# Substitutions in a minibinder against ribosomal silencing factor RsfS

The target was ribosomal silencing factor RsfS from Coxiellaceae.

Target sequence: MMSNALVKIIINTMRKHDGLRINNFNTTILSTLADYIIICSAVSERHASTLANKIVWQMKQCGTLCFSVEGNAKSGWILIDFLDIIVHIMLPDVRNFYNLEELWSM

Starting binder: MSKALLIKIIAYANKGVPISGFPKDRKDQVEFLAELFKFVGDPEKLEKLKEKIAEKLPDFSDVFEEALKKYKESQ

Computed backbone of the complex, before any changes:
Amino acid sequence: MMSNALVKIIINTMRKHDGLRINNFNTTILSTLADYIIICSAVSERHASTLANKIVWQMKQCGTLCFSVEGNAKSGWILIDFLDIIVHIMLPDVRNFYNLEELWSM
Amino acid sequence: MSKALLIKIIAYANKGVPISGFPKDRKDQVEFLAELFKFVGDPEKLEKLKEKIAEKLPDFSDVFEEALKKYKESQ
Repeated sequence: MMSNALVKIIINTMRKHDGLRINNFNTTILSTLADYIIICSAVSERHASTLANKIVWQMKQCGTLCFSVEGNAKSGWILIDFLDIIVHIMLPDVRNFYNLEELWSM
Repeated sequence: MSKALLIKIIAYANKGVPISGFPKDRKDQVEFLAELFKFVGDPEKLEKLKEKIAEKLPDFSDVFEEALKKYKESQ
């Protein structure tokens, strides 16, 4: 499955499970780490965990296993590595502090 | 061990916050980063990232550059 189709599946999963401030970056020129970066906010630790679990499950149904998951809901930052696609799920204060959108738009 | 951890290390360095699981000693940091670079794989991509690190994170740039040199020598 093409990476841009997988990006749409992730975004739809985020929308379905009430992910907030969903943002997508095509970073093939500016980022060495992935072709796509997708970020959303979760309103609580439980919500962040639910989003992560739903995304991993949905991608598995499409034949794509995650390479790794870094962090956890208690830290307020879950990062899912699908190789060509990196997914960030963050509580709002953690997301505002790290400002990853500015970092990755360099 | 993955490029996800490298992403977090860069984000933490950008904000000057301590990084759980990243060594405190400089020599160990260099070796840790050189191992993480294996998960990116492409030295040219890492050179581009190094340039961005030097621009935005000058205090982290020396460790990053030394690790990249070590990674390239091991390929």

Every structure and effect described here was computed, and none rests on a binding measurement.

1. The first candidate changed K to R at position 3 and K to H at position 8, both in the binder's first helix. K3 had hydrogen-bonded to the backbone of target L33 and L83 and touched D81, while K8 lay against target E70, W77 and L79, bonding to the W77 backbone. Relative to the starting design, this candidate was predicted to bind far worse. No reliable pose emerged. Histidine may lack the reach and charge of K8, but the two effects could not be separated.

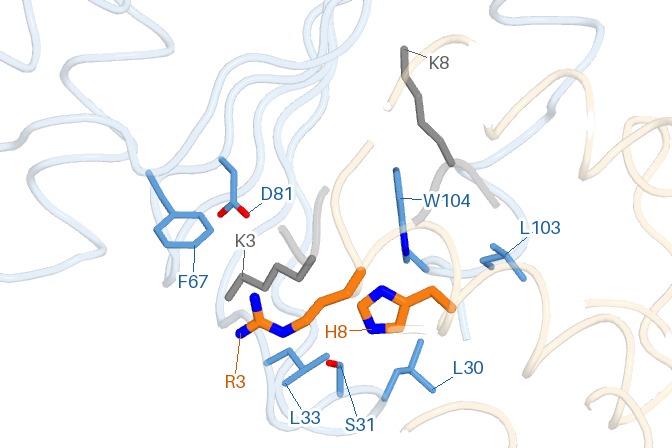
K to R at 3 and K to H at 8 near target L33, F67 and D81, with old side chains gray, new ones orange and target residues blue. These views use one predicted model apiece and draw its polar contacts as dashes; some don't hold up in repeat predictions, and the text doesn't count them.

2. Next came I to V at position 7 and L to Q at position 46. I7 had sat among target L33, L79, I86 and W104; L46, in the third helix, made no lasting target contact. This variant was predicted to be much less able to bind, and it could not be placed with confidence. Valine may underfill that hydrophobic patch, or glutamine may disturb the binder's own fold.

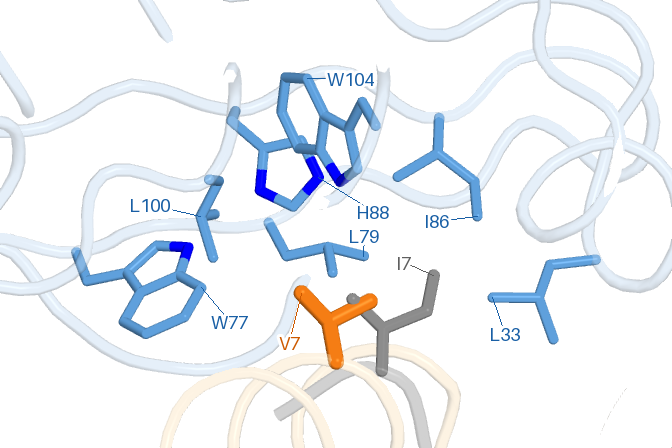
I to V at 7 among target L33, L79, I86 and W104.

3. This candidate combined L to M at position 5 with K to M at position 15. L5 had touched target E70, and K15 had rested on target F97 and Y98, hydrogen-bonding to the F97 backbone. Predicted binding went down. The binder shifted, bringing M15 to target E70, G71 and W77 and leaving M5 without a stable partner. Methionine cannot make lysine's hydrogen bond, which may have helped hold the helix in register.

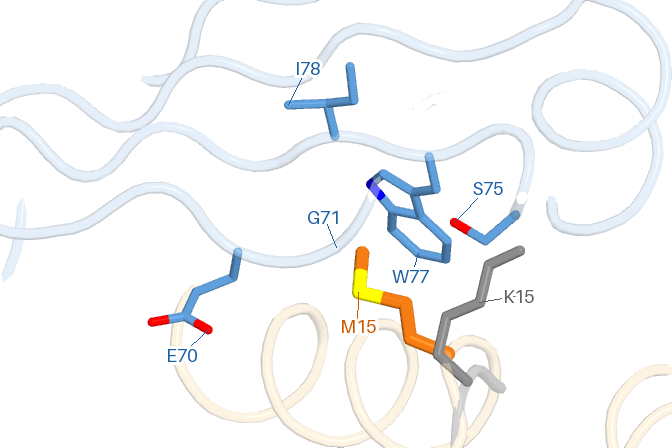
K to M at 15 near target E70, G71 and W77, with the old binder laid onto the new pose.

4. Y to W at position 12 replaced a binder ring that lay against target W77 and Y98. The binder ended up binding far worse in the prediction, with no dependable pose. The larger indole perhaps did not fit the space beside those aromatic residues.

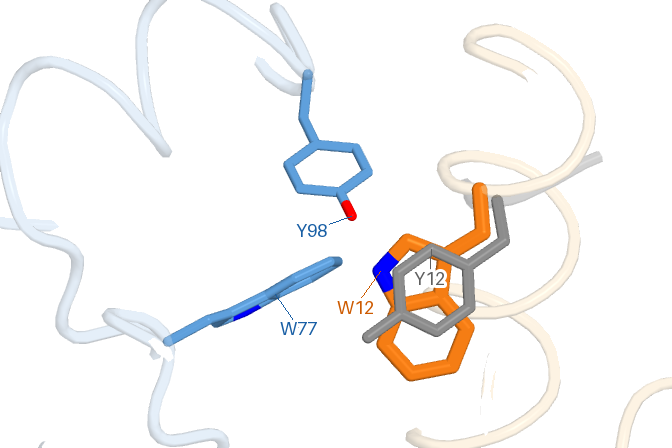
Y to W at 12 beside target W77 and Y98.

5. K to Y at position 8 came with Y to I at position 12. Both original residues had touched target W77, with K8 also reaching E70 and L79, and Y12 reaching Y98. Following these substitutions, predicted binding was sharply reduced, and again the placement was uncertain. Losing either the charge near E70 or the flat ring at 12 could account for it.

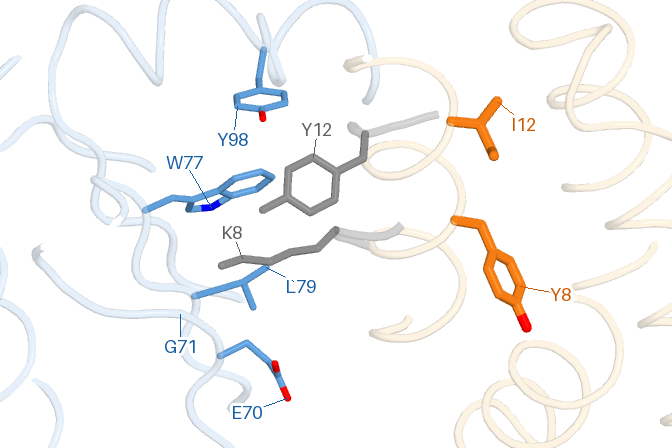
K to Y at 8 and Y to I at 12 near target E70, W77 and Y98, with the variant laid onto the earlier pose.

6. N to W at position 14 altered a first-helix residue that had touched only target L103. Relative to the parent, the variant was predicted to bind better. W14 lay against both E102 and L103, and I suspect its broad ring covered surface that asparagine left exposed. Binder K48 also reached target T32, although S2 lost its hydrogen bond to target S68. This candidate became the parent.

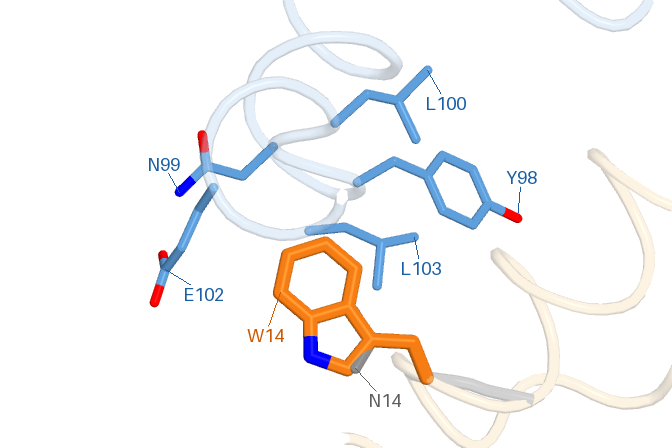
N to W at 14 beside target Y98, N99, E102 and L103.

7. L to V at position 57 shortened a binder loop residue that only grazed target L103. The variant was expected to be better able to bind, and it was carried forward. V57 still hardly met L103, so its own contacts did not explain the gain. Binder V17 now touched target Y98 and binder L49 touched target W104, suggesting that the binder had settled a little differently.

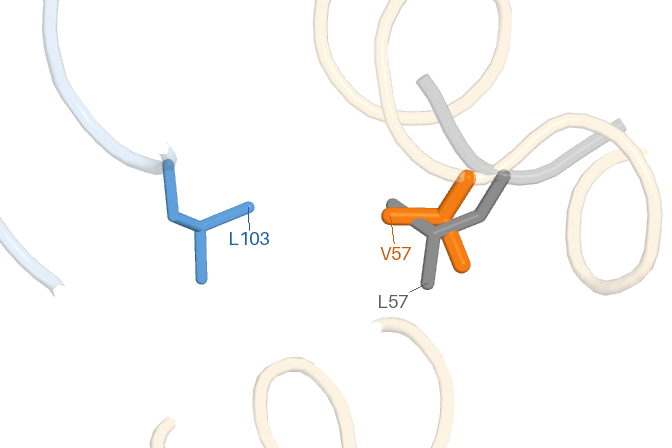
L to V at 57 near target L103.

8. This candidate changed K to R at both position 3 and position 52. In the parent, K3 bonded to the backbone of target L33 and L83 and formed a salt bridge with D81; K52, in the third helix, bonded to the target S105 backbone. Predicted binding went up, and both arginines were kept. R3 preserved the lysine's interactions and added side-chain packing with L83. R52 bonded to the backbone of target E102, L103 and S105 and lay against W104. A guanidinium group suits such clustered carbonyls, though neither substitution can be credited alone. In hindsight, H8 looked the likelier problem in the first candidate.

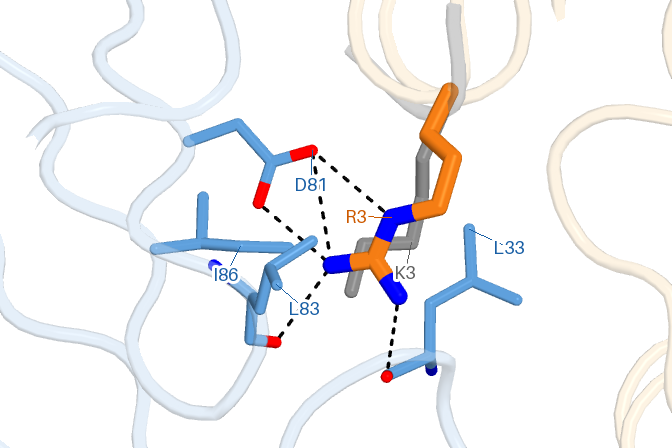
K to R at 3 among target L33, D81, L83 and I86.

9. R to Y at position 52 replaced the arginine that bonded to the target's C-terminal backbone and touched W104. The binder was expected to end up binding far worse. Y52 touched target I29, W104 and M106 and still bonded to L103 and S105, but the E102 bond was gone, and binder L49 left target L33. The added packing apparently could not make up for a flexible, charged hydrogen-bond donor.

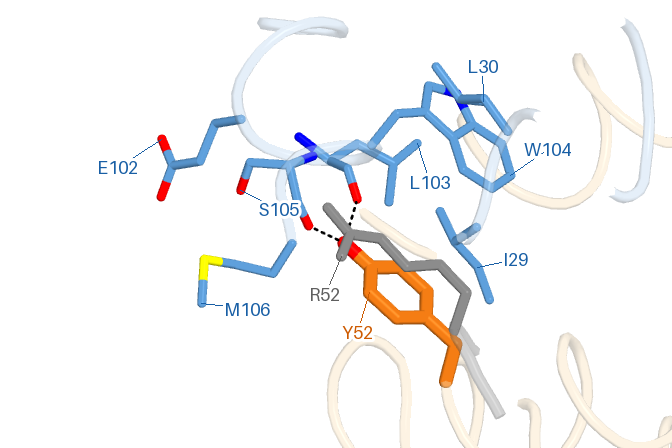
R to Y at 52 near target I29, E102, L103, W104, S105 and M106.

10. W to I at position 14 was paired with V to D at position 40. W14 by then covered target Y98, N99, E102 and L103, while V40, in the second helix, touched target L33. Predicted binding was greatly reduced, and no trustworthy pose remained. Both the smaller surface at 14 and a carboxylate beside a leucine were plausible causes.

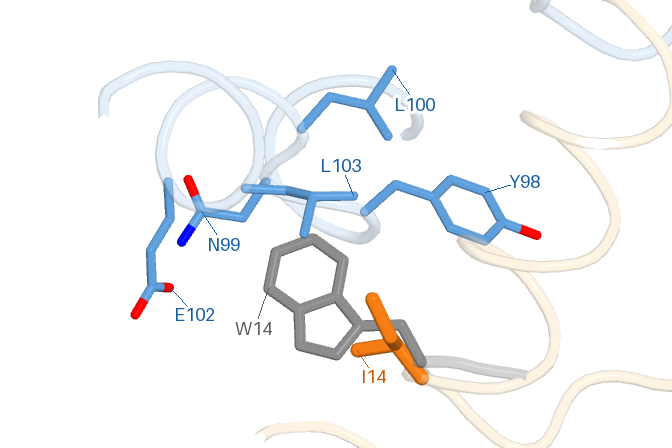
W to I at 14 beside target Y98, N99, E102 and L103.

11. Here the substitutions were L to F at position 5, next to target E70, and W to M at position 14, over the target stretch from Y98 to L103. Relative to the parent, this candidate was computed to bind far worse. F5 still touched E70, but M14 only brushed L103, and binder V17 and L49 lost the contacts they had gained earlier. That pointed toward the missing indole, although F5 was not tested alone.

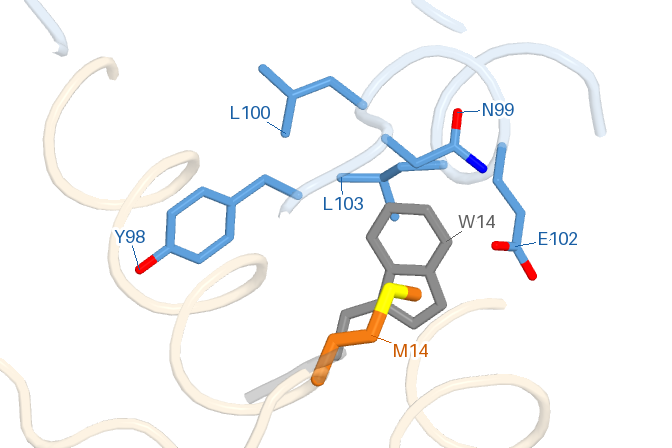
W to M at 14 beside target Y98, N99, E102 and L103.

12. D to G at position 59 changed a residue in the binder's fourth helix that had no persistent target contact. The variant was predicted to be much less able to bind. G59 made no contact either, yet binder I7, V40 and L49 all left target L33, while new contacts formed with target T28, T32 and W104. Glycine may have loosened the helix and altered how the bundle sat.

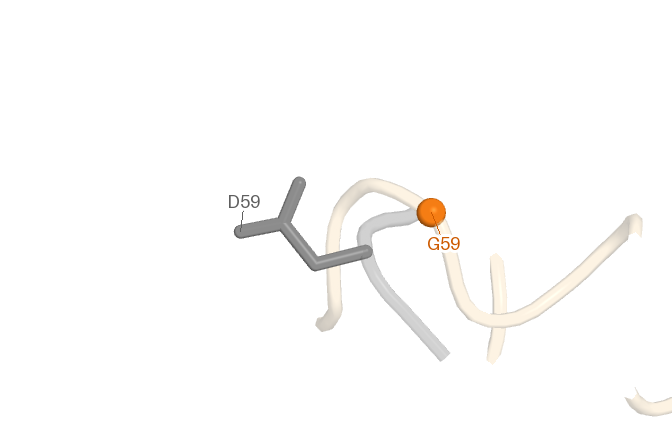
D to G at 59, with the old binder laid onto the new pose and no target residue close enough to draw.

13. L to E at position 5 put an acid where leucine had touched target E70. Predicted binding stayed about where it was, and the parent was retained. E5 had no lasting partner, so the leucine contact probably contributed little.

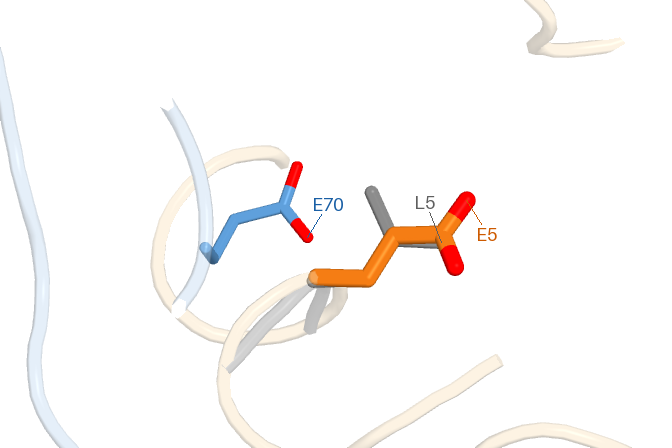
L to E at 5 near target E70.

14. R to W at position 3 came with A to Q at position 4. R3 had engaged target L33, D81 and L83, and A4 had fitted against target E70 and L79. The binder ended up binding far worse in the model. W3 touched only L33, without the salt bridge or backbone bonds, and Q4 touched only E70. Binder K8, I10 and A11 also lost contacts, as though the added bulk had displaced the first helix.

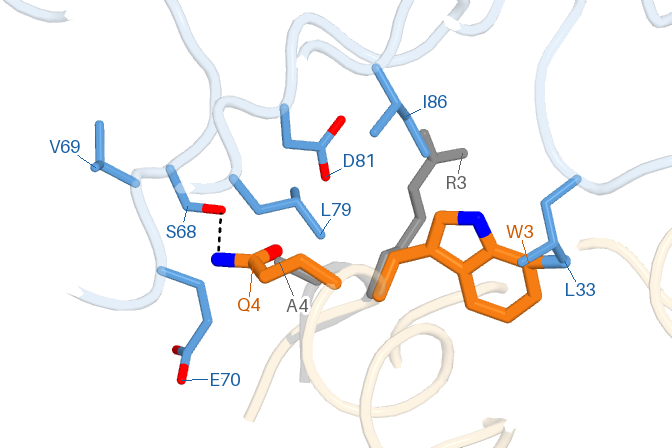
R to W at 3 and A to Q at 4 near target L33, E70, L79 and D81.

15. E to D at position 31 shortened a second-helix side chain that had no regular contact with the target. Following this substitution, predicted binding was essentially unaltered, and the parent stayed. D31 likewise stood clear of the target, and keeping the charge presumably changed little.

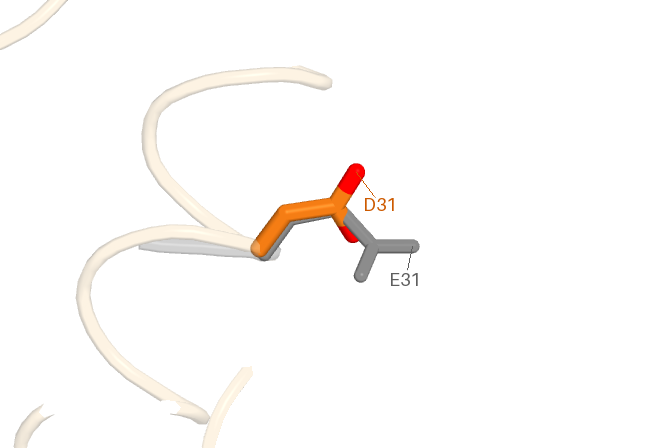
E to D at 31, with no target residue close enough to draw.

16. This candidate changed R to E at position 3, the salt-bridge partner of target D81, and W to Q at position 14, which covered target Y98, N99, E102 and L103. Relative to the parent, it was predicted to bind far worse, and no convincing pose was found. Glutamate would be expected to repel D81, and glutamine offers much less surface than tryptophan; either might have sufficed.

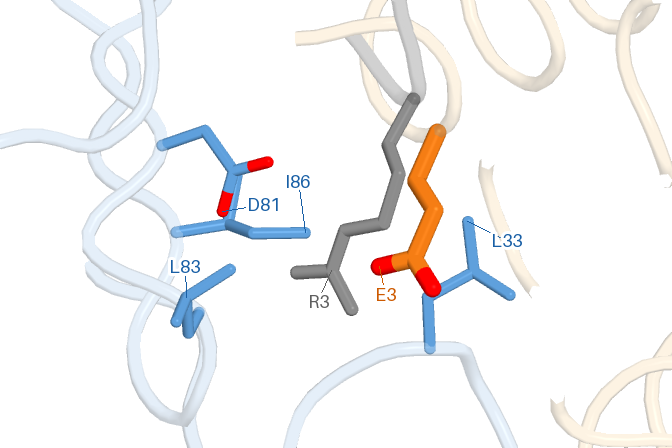
R to E at 3 near target L33, D81 and L83, with the variant laid onto the earlier pose.

17. K to W at position 45 enlarged a third-helix residue that had only skimmed target S31 and L33. The variant was expected to be less able to bind. W45 lay against target T32 and L33, but binder V40 and L49 lost L33, and binder I7 lost target I86. The indole seems to have displaced existing packing.

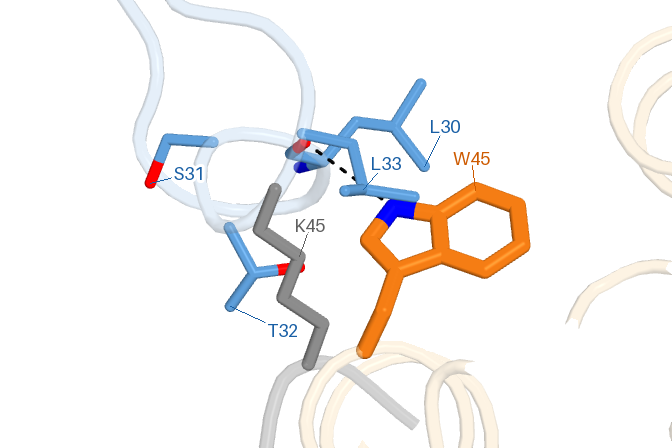
K to W at 45 near target S31, T32 and L33.

The best design was the eighth candidate, carrying K to R at 3, N to W at 14, K to R at 52 and L to V at 57. It was predicted to bind far better than the starting design, with a confidently modelled interface.

Final binder: MSRALLIKIIAYAWKGVPISGFPKDRKDQVEFLAELFKFVGDPEKLEKLKERIAEKVPDFSDVFEEALKKYKESQ

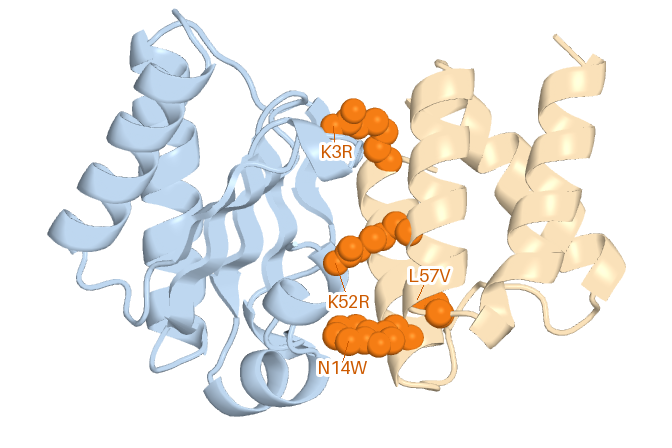
The final complex, with the target pale blue, the binder pale orange and the side chains that differ from the start as orange spheres.

For this target, the predictions favor an interface carried by the binder's first helix and supported by its third. They favor a positive side chain at binder position 3, facing target D81 and the L33 and L83 backbone, and arginine at 52 for the backbone of target E102, L103 and S105. Position 14 did best with tryptophan across target Y98 to L103, and position 12 with tyrosine against target W77 and Y98. Binder I7, V40 and L49 supplied aliphatic packing around target L33, and valine was preferred to leucine at 57. The small A4, the aliphatic I7 and the long, charged K8 and K15 look worth keeping, though they were only changed in pairs.

The predictions argue against tryptophan at 12 or 45, tyrosine at 52 and glycine at 59, and, with less certainty, against losing the positive charge at 3 or shrinking 14. Glutamate at 5 and aspartate at 31 were tolerated. New contacts were a poor guide when they came at the expense of the packing around target L33.